The target was a sulfhydryl oxidase from Iridoviridae.

Target sequence: MSVYSFEPAGFGPRLWFVLHTAAAAAPTVLTPADRAAWLALLRNLHVLIPCKTCRTNYIKKIAHIDVDNWLRTRDDLFDLTVRIHNSVNGALGKPQFCPRAAAKLYGNGTARGVAVRRSR

Starting minibinder: NEEIEELEEEIRSFKQIIESYKEELEYLKEALKKPDISKGLSKLIKLAIRFTKKMIKKAKRLLKEAKEEKKEAEEELKQ

Computed backbone of the complex, before any changes:
């Protein structure tokens, strides 16, 4: 294994970019097929985490999150990906990522001029 | 006051993510220097460098916008 992107920080910024961007591009209301696919992805994402401690922590955190309740809408899904990201950041001693900044950076609420919601 | 606090959180997060992306960028540049790197892996790392630079640029723009919004909100409180 010579891929450097798997070593520090768990997933690396490229994996987070793909995850958050994909969540922001999801349909406003997820179909049952969308929910099943996203659930399977999130429960198995740990295979991309090279750090054993990080992997173990991820599995514990995803088990405590009611993933089925978070997969109803795009906004819930995007929020969930930020919560997961912050759980990994916390395990690595990295700062928490503000959800409003994440939404702006990765495009949740993608219509031009749509403001990111402040409450929730 | 609540609006200003929210903008301060955004500013802090943008500064932190810019720093994180810069660290990843340096890591990727060092990975390109390895003598045994395959041509395929080299191409993937170069693509990752381009994406990381684009994200830094976007985050810097968002940081500037958040700072301008905070300044405007602070001026409104003075009036």
């Amino acid at each position: 294994m010579s891929v450097y992107s798997f070593e520090p920080a768990g997933f690396g910024p490229r994996l987070w970019f793909v995850l958050h961007t994909a969540a922001a591009a999801a349909p406003t209301v997820l179909t049952p097929a969308d929910r099943a696919a996203w659930l399977a992805l999130l429960r198995n994402l740990h295979v991309l985490i090279p750090c054993k401690t990080c992997r173990t922590n991820y599995i514990k955190k995803i088990a405590h999150i009611d993933v089925d309740n978070w997969l109803r809408t795009r906004d819930d899904l995007f929020d969930l990906t930020v919560r997961i990201h912050n759980s990994v950041n916390g395990a690595l001693g990295k700062p928490q990522f503000c959800p409003r900044a994440a939404a702006k950076l990765y495009g949740n609420g993608t219509a031009r001029g749509v403001a990111v919601r402040r409450s929730r | 006051n609540e609006e200003i606090e929210e903008l301060e959180e955004e500013i802090r997060s943008f500064k932190q993510i810019i720093e994180s992306y810069k660290e990843e960028l340096e890591y990727l540049k060092e990975a390109l220097k390895k003598p045994d790197i395959s041509k395929g892996l080299s191409k993937l790392i170069k693509l990752a460098i381009r994406f990381t630079k684009k994200m830094i640029k976007k985050a810097k723009r968002l940081l500037k916008e958040a700072k301008e919004e905070k300044k405007e909100a602070e001026e409104e409180l003075k009036q």

All structures here were modeled, so every effect on binding is a prediction rather than a measurement.

The first step changed the binder's glutamate 24 to alanine, and predicted binding was judged worse than for the starting design, which remained the template. Glu24, in the first helix, had rested against the target's Pro13 and formed a salt bridge with its Arg14. Alanine only grazed the proline and had no charge to offer the arginine, which probably explains the loss.

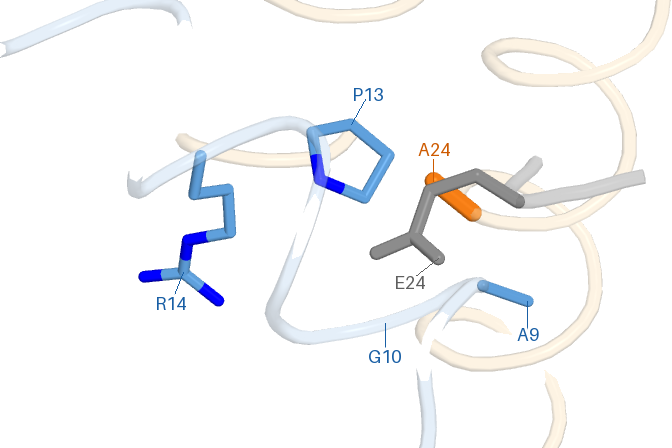
Glutamate 24 to alanine near the target's Pro13 and Arg14, with the old side chain gray, the new one orange and target residues blue. In every panel, a dashed line is a polar contact in that particular model; a bond that most other predictions lack is treated as absent in the text.

Next came three swaps in the second helix: leucine 41 to alanine, leucine 44 to histidine and threonine 52 to aspartate. Predicted engagement of the target intensified, and this variant became the template. Positions 41 and 44 made no lasting contact before or after. Thr52 had made none either, but Asp52 formed a salt bridge with the target's Arg14, and the binder's Gln16 gained a hydrogen bond to the backbone of target Pro95. The new charge pair is a plausible contributor, though no swap was tested alone.

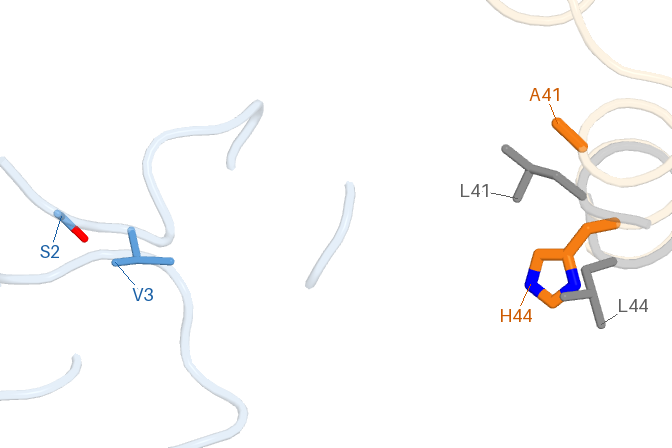
Leucine 41 to alanine and leucine 44 to histidine, shown with the target's Ser2 and Val3.

With glutamate 10 to phenylalanine, serine 13 to asparagine and glutamate 69 to alanine, the binder ranked below the template in predicted binding. Phe10 lay against the target's Arg100, Ala101, Lys104 and Val114, but gave up Glu10's salt bridges to Arg100 and Lys104. Asn13 kept the serine's contacts with target Phe97 and Cys98 and added Gln96 and Ala101, while position 69 stayed marginal. The binder's Phe14 and Leu62 also lost touch with Lys104. Removing acid from this basic patch may have hurt, but the swaps could not be separated.

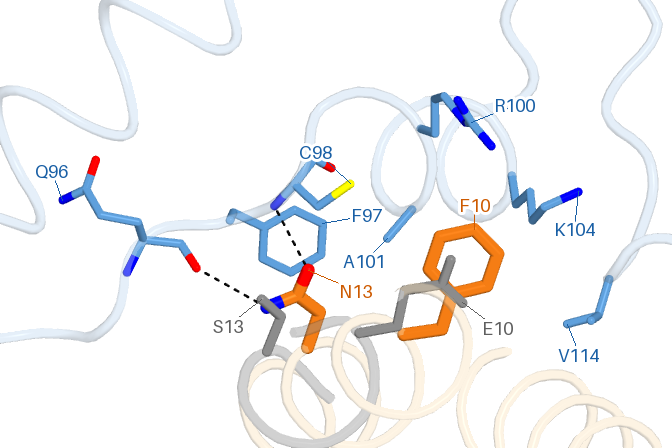
Glutamate 10 to phenylalanine and serine 13 to asparagine, with target Phe97, Cys98, Arg100 and Lys104.

In the model, methionine 55 to tyrosine appeared to leave the binder worse at binding. Met55, in the second helix, had nestled against the target's Phe17 and Leu105. Tyrosine kept both and reached target Tyr106, but the binder shifted, bringing its Glu24 against target Ala9 and breaking its Gln16 hydrogen bond. A flexible methionine presumably fitted this hydrophobic surface more easily than a rigid ring.

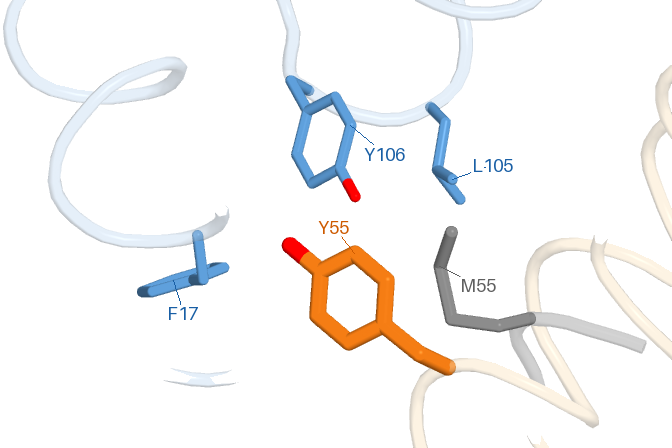
Methionine 55 to tyrosine beside the target's Phe17, Leu105 and Tyr106.

The glutamate 6 to glutamine variant was predicted to perform on par with the template and was not kept. Near the start of the first helix, Glu6 had leaned on the target's Arg100 and made a backbone hydrogen bond with it. Glutamine retained only the packing, suggesting that neither that bond nor the charge was essential.

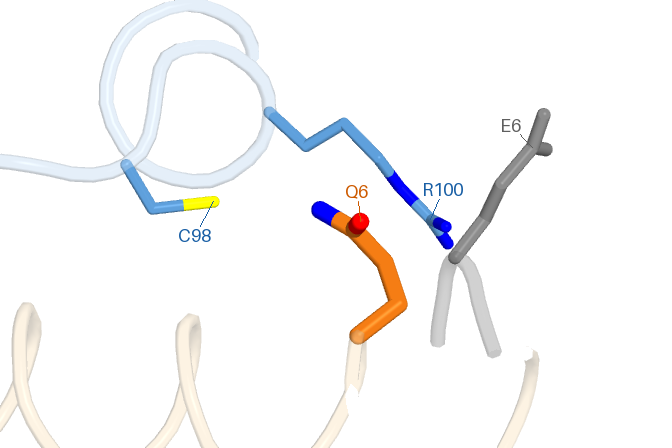
Glutamate 6 to glutamine, with the target's Cys98 and Arg100.

Serine 13 to tryptophan was predicted to weaken binding greatly. Ser13 had sat against the target's Phe97 and hydrogen bonded to the backbone of its Cys98. Tryptophan touched Cys98 and bonded to the target's Gln96 backbone instead, while the binder's Gln16 lost its bond to Pro95. The indole was probably too bulky for such a close approach to this loop.

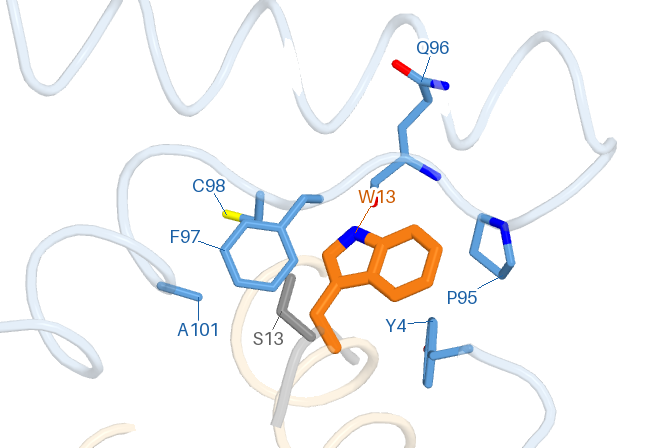
Serine 13 to tryptophan alongside the target loop from Pro95 to Cys98.

The following step changed glutamate 6 to isoleucine. Its predicted binding was judged better, making it the new template. Like glutamine, isoleucine lost the backbone hydrogen bond and stayed against the target's Arg100, but this time the binder's Glu3 gained a salt bridge to that arginine. Since the neutral glutamine had not helped, removing the charge was apparently not enough. A nonpolar side chain may have suited the arginine's hydrocarbon stem while leaving its charged tip available.

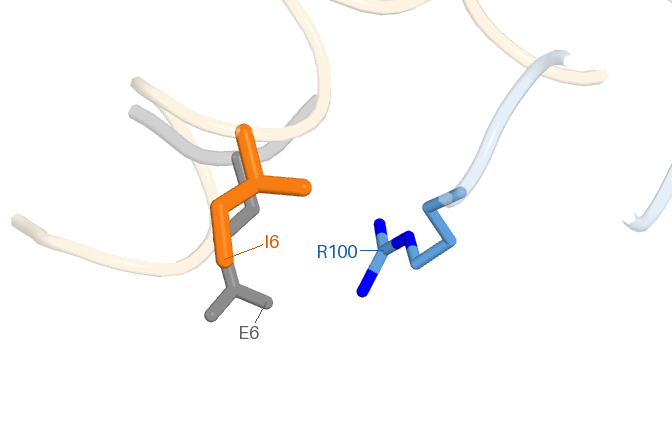
Glutamate 6 to isoleucine next to the target's Arg100.

Glutamate 24 to alanine was then tried on this template, and modeled engagement waned sharply. The salt bridge to the target's Arg14 disappeared, along with packing against Pro13 and Arg14, leaving alanine touching target Ala9. Farther away, the binder's Glu3 lost its bridge, and Glu10 no longer lay against target Ala101 and Lys104. New contacts from the binder's Tyr27 and Met55 did not compensate. Evidently Asp52 could not stand in for Glu24 at Arg14.

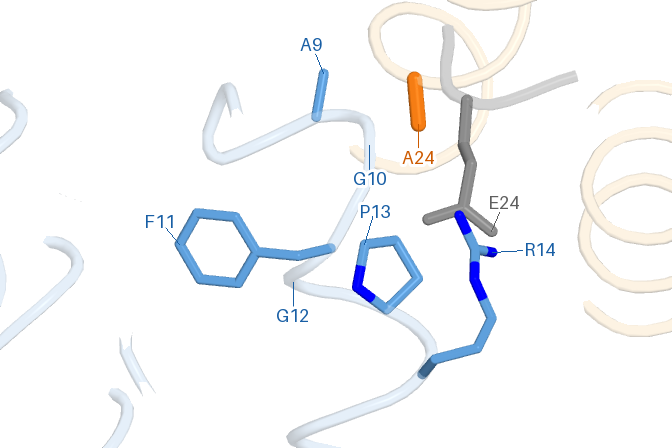
Glutamate 24 to alanine, with the target's Ala9, Pro13 and Arg14.

With tyrosine 27 to valine, the binder ranked alongside the template in predicted binding, so tyrosine stayed. Tyr27 had touched the target's Ser5 and hydrogen bonded to its backbone, whereas valine made no persistent contact. This grip near the target's N-terminus seemed to contribute little.

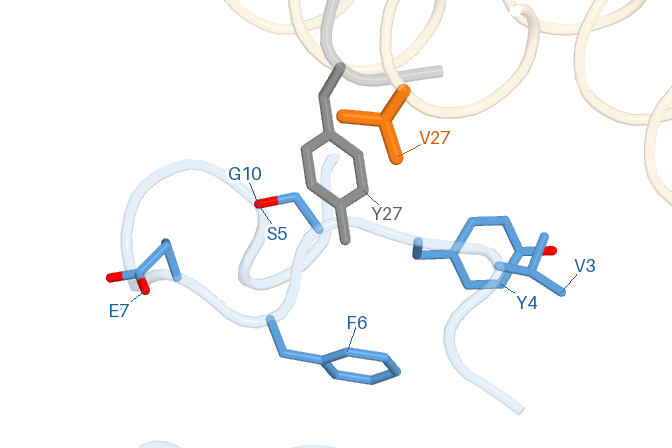
Tyrosine 27 to valine near the target's Ser5 and Phe6.

Tyrosine 21 to leucine appeared in the model to leave the binder far worse at binding. Tyr21, in the first helix, had rested on the target's Pro13 and hydrogen bonded to its backbone, and leucine did neither. The binder moved, bringing its Ala48 against target Arg14 and losing the Glu3 bridge, the Gln16 hydrogen bond and Glu10's contact with target Ala101. Aromatic rings stack well against proline, so the tyrosine may have helped seat the whole helix.

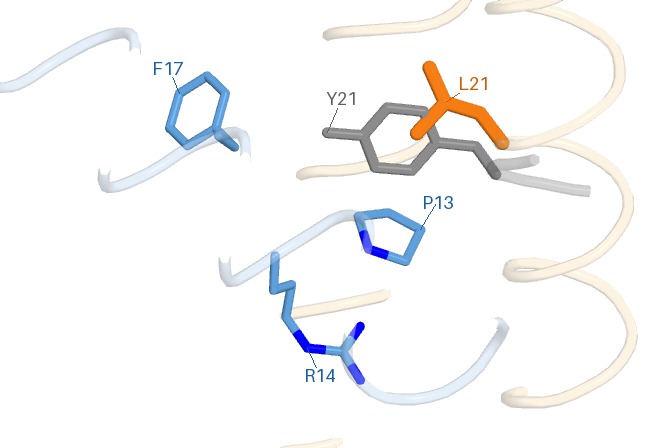
Tyrosine 21 to leucine, with the target's Pro13, Arg14 and Phe17.

The tyrosine 21 to phenylalanine variant was predicted to perform worse than the template. The ring still met the target's Pro13, but the hydrogen bond went with the hydroxyl. The binder again shifted and lost the same distant contacts. The drop was smaller than with leucine, suggesting that both the ring and its polar group contributed.

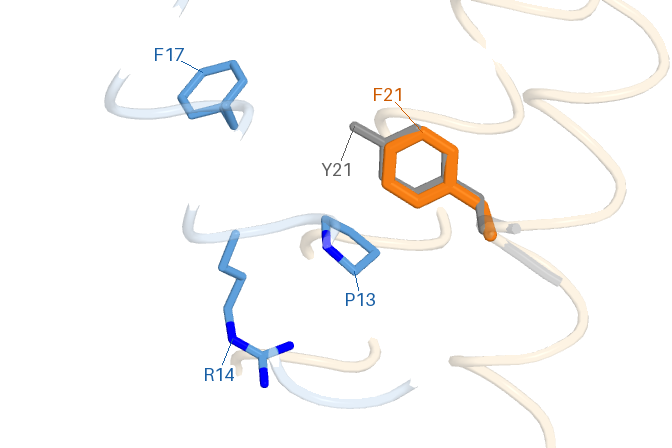
Tyrosine 21 to phenylalanine beside the target's Pro13, Arg14 and Phe17.

Together, serine 13 to isoleucine, serine 20 to valine and phenylalanine 51 to glutamate were predicted to weaken binding severely. The model could not place this binder reliably, so there were no new contacts to interpret. The swaps removed Ser13's hydrogen-bonding hydroxyl, altered a residue that had only brushed the target's Pro13, and put a charge where Phe51 had covered target Arg14 and Phe17. Which mattered most remained unclear.

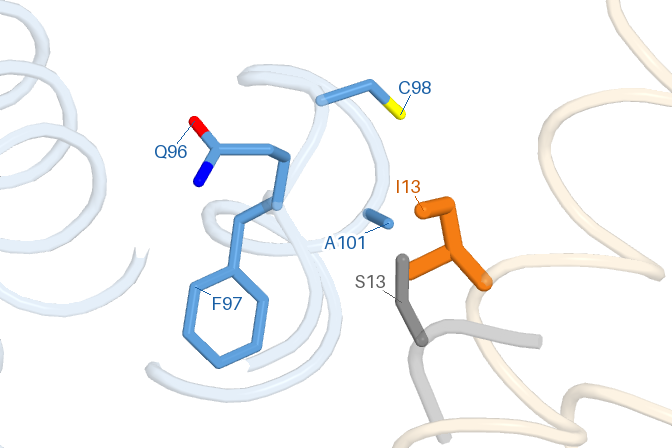
Serine 13 to isoleucine, with the target's Gln96, Phe97, Cys98 and Ala101.

Another step combined glutamate 9 to isoleucine, glutamine 16 to arginine and tyrosine 27 to isoleucine. Predicted binding was judged worse. Ile9 kept the contact with the target's Cys98, Arg16 moved its hydrogen bond from the backbone of target Pro95 to that of Gln96, and Ile27 traded target Ser5 for Ala9. The binder shifted, losing the Glu3 bridge and Glu10's packing against target Ala101 and Lys104. The extra positive charge may have been unwelcome on this basic surface, though no single swap could be blamed.

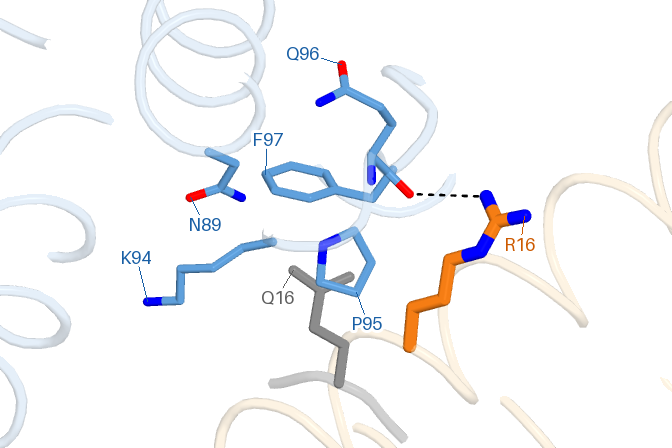
Glutamine 16 to arginine near the target's Lys94, Pro95 and Gln96.

Serine 13 to tryptophan returned on the Ile6 template, and predicted engagement fell steeply. The indole touched the target's Phe97, Cys98, Ala101 and Leu105, and the hydrogen bond again moved from Cys98 to Gln96. However, the binder was displaced, and its Glu3 bridge and Gln16 hydrogen bond both broke. The broader local contact seemed to come at the expense of the overall fit.

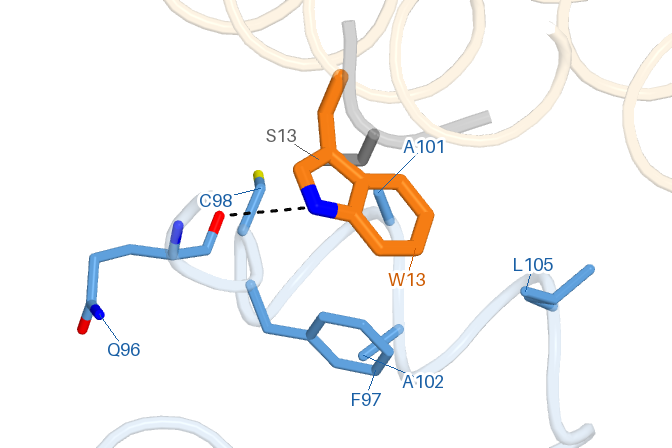
Serine 13 to tryptophan among the target's Phe97, Cys98, Ala101 and Leu105.

With glutamine 16 to phenylalanine, the binder ranked level with the template in predicted binding, and the swap was not adopted. Phenylalanine gave up the hydrogen bond to the target's Pro95, but lay against both that proline and Lys94. The added packing may have offset the lost bond.

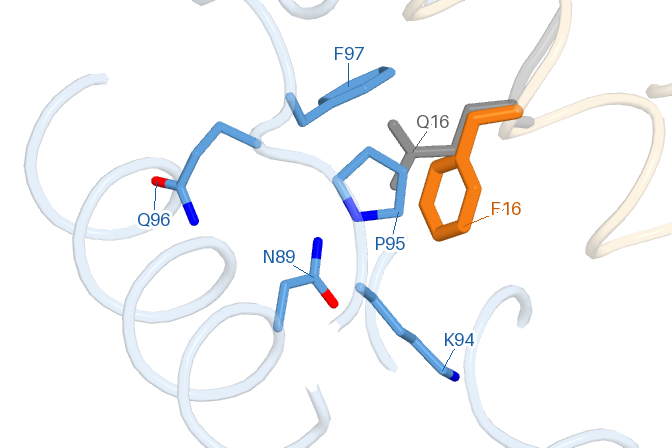
Glutamine 16 to phenylalanine, with the target's Lys94 and Pro95.

In the model, serine 20 to glutamate appeared to leave the binder better at binding, and it was carried forward as the template. Ser20, in the first helix, had scarcely reached the target's Pro13. The longer, acidic glutamate formed a salt bridge with target Lys94 at no cost elsewhere, the likely source of the gain.

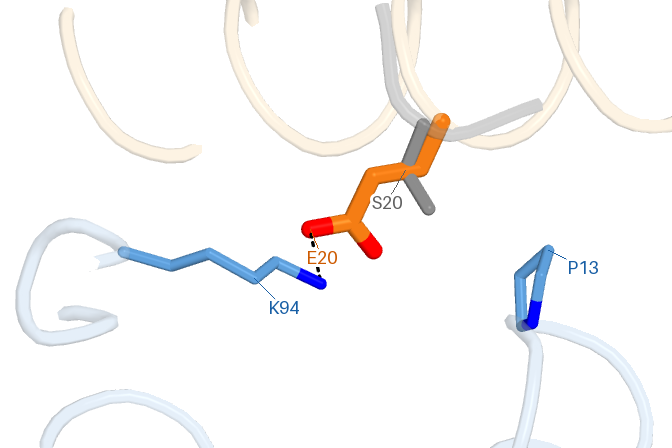
Serine 20 to glutamate, shown with the target's Pro13 and Lys94.

The tyrosine 21 to histidine variant was predicted to perform about as well as the template, which stayed unchanged. Histidine remained against the target's Pro13 without the hydrogen bond, and the binder's Asp52 lost its bridge to target Arg14. Neither interaction therefore seemed indispensable here. The contacts did not explain why histidine fared better than phenylalanine had, although its polar ring or the newly added Glu20 may have helped.

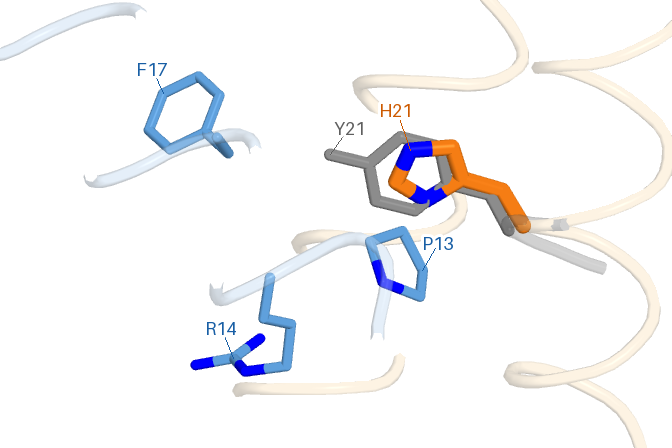
Tyrosine 21 to histidine, with the target's Pro13, Arg14 and Phe17.

The combination of tyrosine 21 to leucine, leucine 28 to phenylalanine and leucine 62 to tyrosine was predicted to weaken binding. Leu21 touched the target's Pro13 but lacked the hydrogen bond. Phe28 reached target Tyr4 and Arg14, where leucine had made no stable contact, and Tyr62 kept target Lys104 but lost Leu105. The earlier leucine result made position 21 a suspect, without clearing the other swaps.

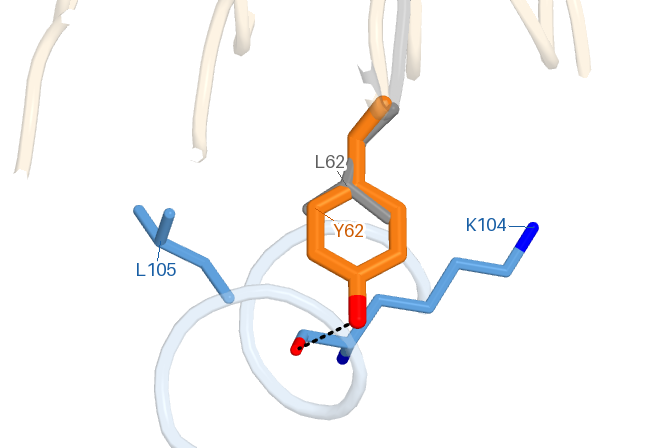
Leucine 62 to tyrosine beside the target's Lys104 and Leu105.

Glutamate 20 to tyrosine was then scored against the template, and its predicted binding was judged far worse. Tyrosine touched the target's Pro13, Lys94 and Phe97 but could not replace the salt bridge. The binder shifted so that its Tyr21 and Met55 reached target Tyr106, while its Ser13 left Phe97 and its Glu3 bridge broke. Lost charge and added bulk probably both counted.

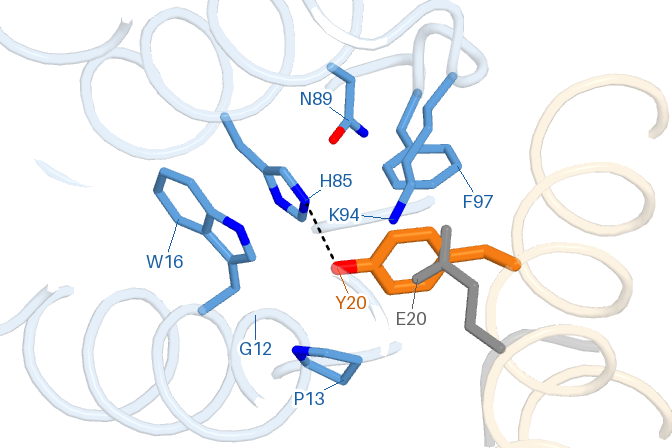
Glutamate 20 to tyrosine among the target's Pro13, Lys94 and Phe97.

The best design overall carried Ile6, Glu20, Ala41, His44 and Asp52. Its predicted binding was far better than the starting design's, and its interface was modeled with confidence.

Final sequence: NEEIEILEEEIRSFKQIIEEYKEELEYLKEALKKPDISKGASKHIKLAIRFDKKMIKKAKRLLKEAKEEKKEAEEELKQ

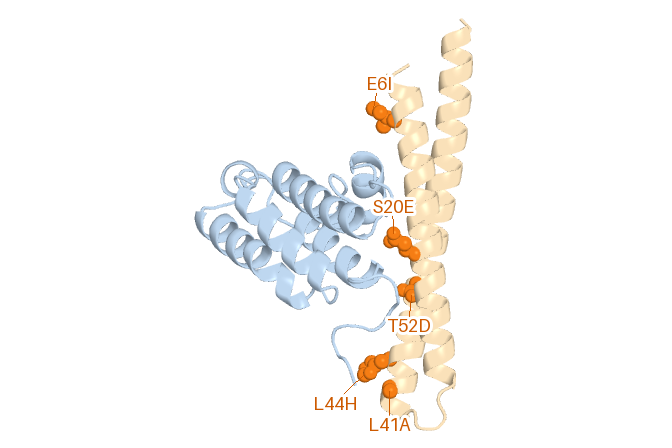
The final complex, with the target pale blue, the binder pale orange and side chains that differ from the start as orange spheres.

Overall, the predictions favored acidic binder residues facing the target's basic ones. Glu24 at Arg14 and Glu20 at Lys94 had the clearest support. Glu3 and Glu10 at Arg100, Glu10 and Glu69 at Lys104, and Asp52 at Arg14 fitted the pattern but were never tested alone. Position 6 was an exception, doing best with nonpolar isoleucine against Arg100.

The models also favored a small serine at binder position 13 against the target's Cys98 backbone, a polar aromatic ring at 21 on Pro13, and flexible methionine at 55 against Phe17 and Leu105. The binder's Phe14, Ile17, Phe51 and Leu62 supplied further hydrophobic contact, while positions 16 and 27 tolerated some change. The predictions argued against removing the acids at 20 and 24, putting leucine at 21, or introducing large rings at 13, 20 or 55, where extra contacts tended to come with a displaced binder.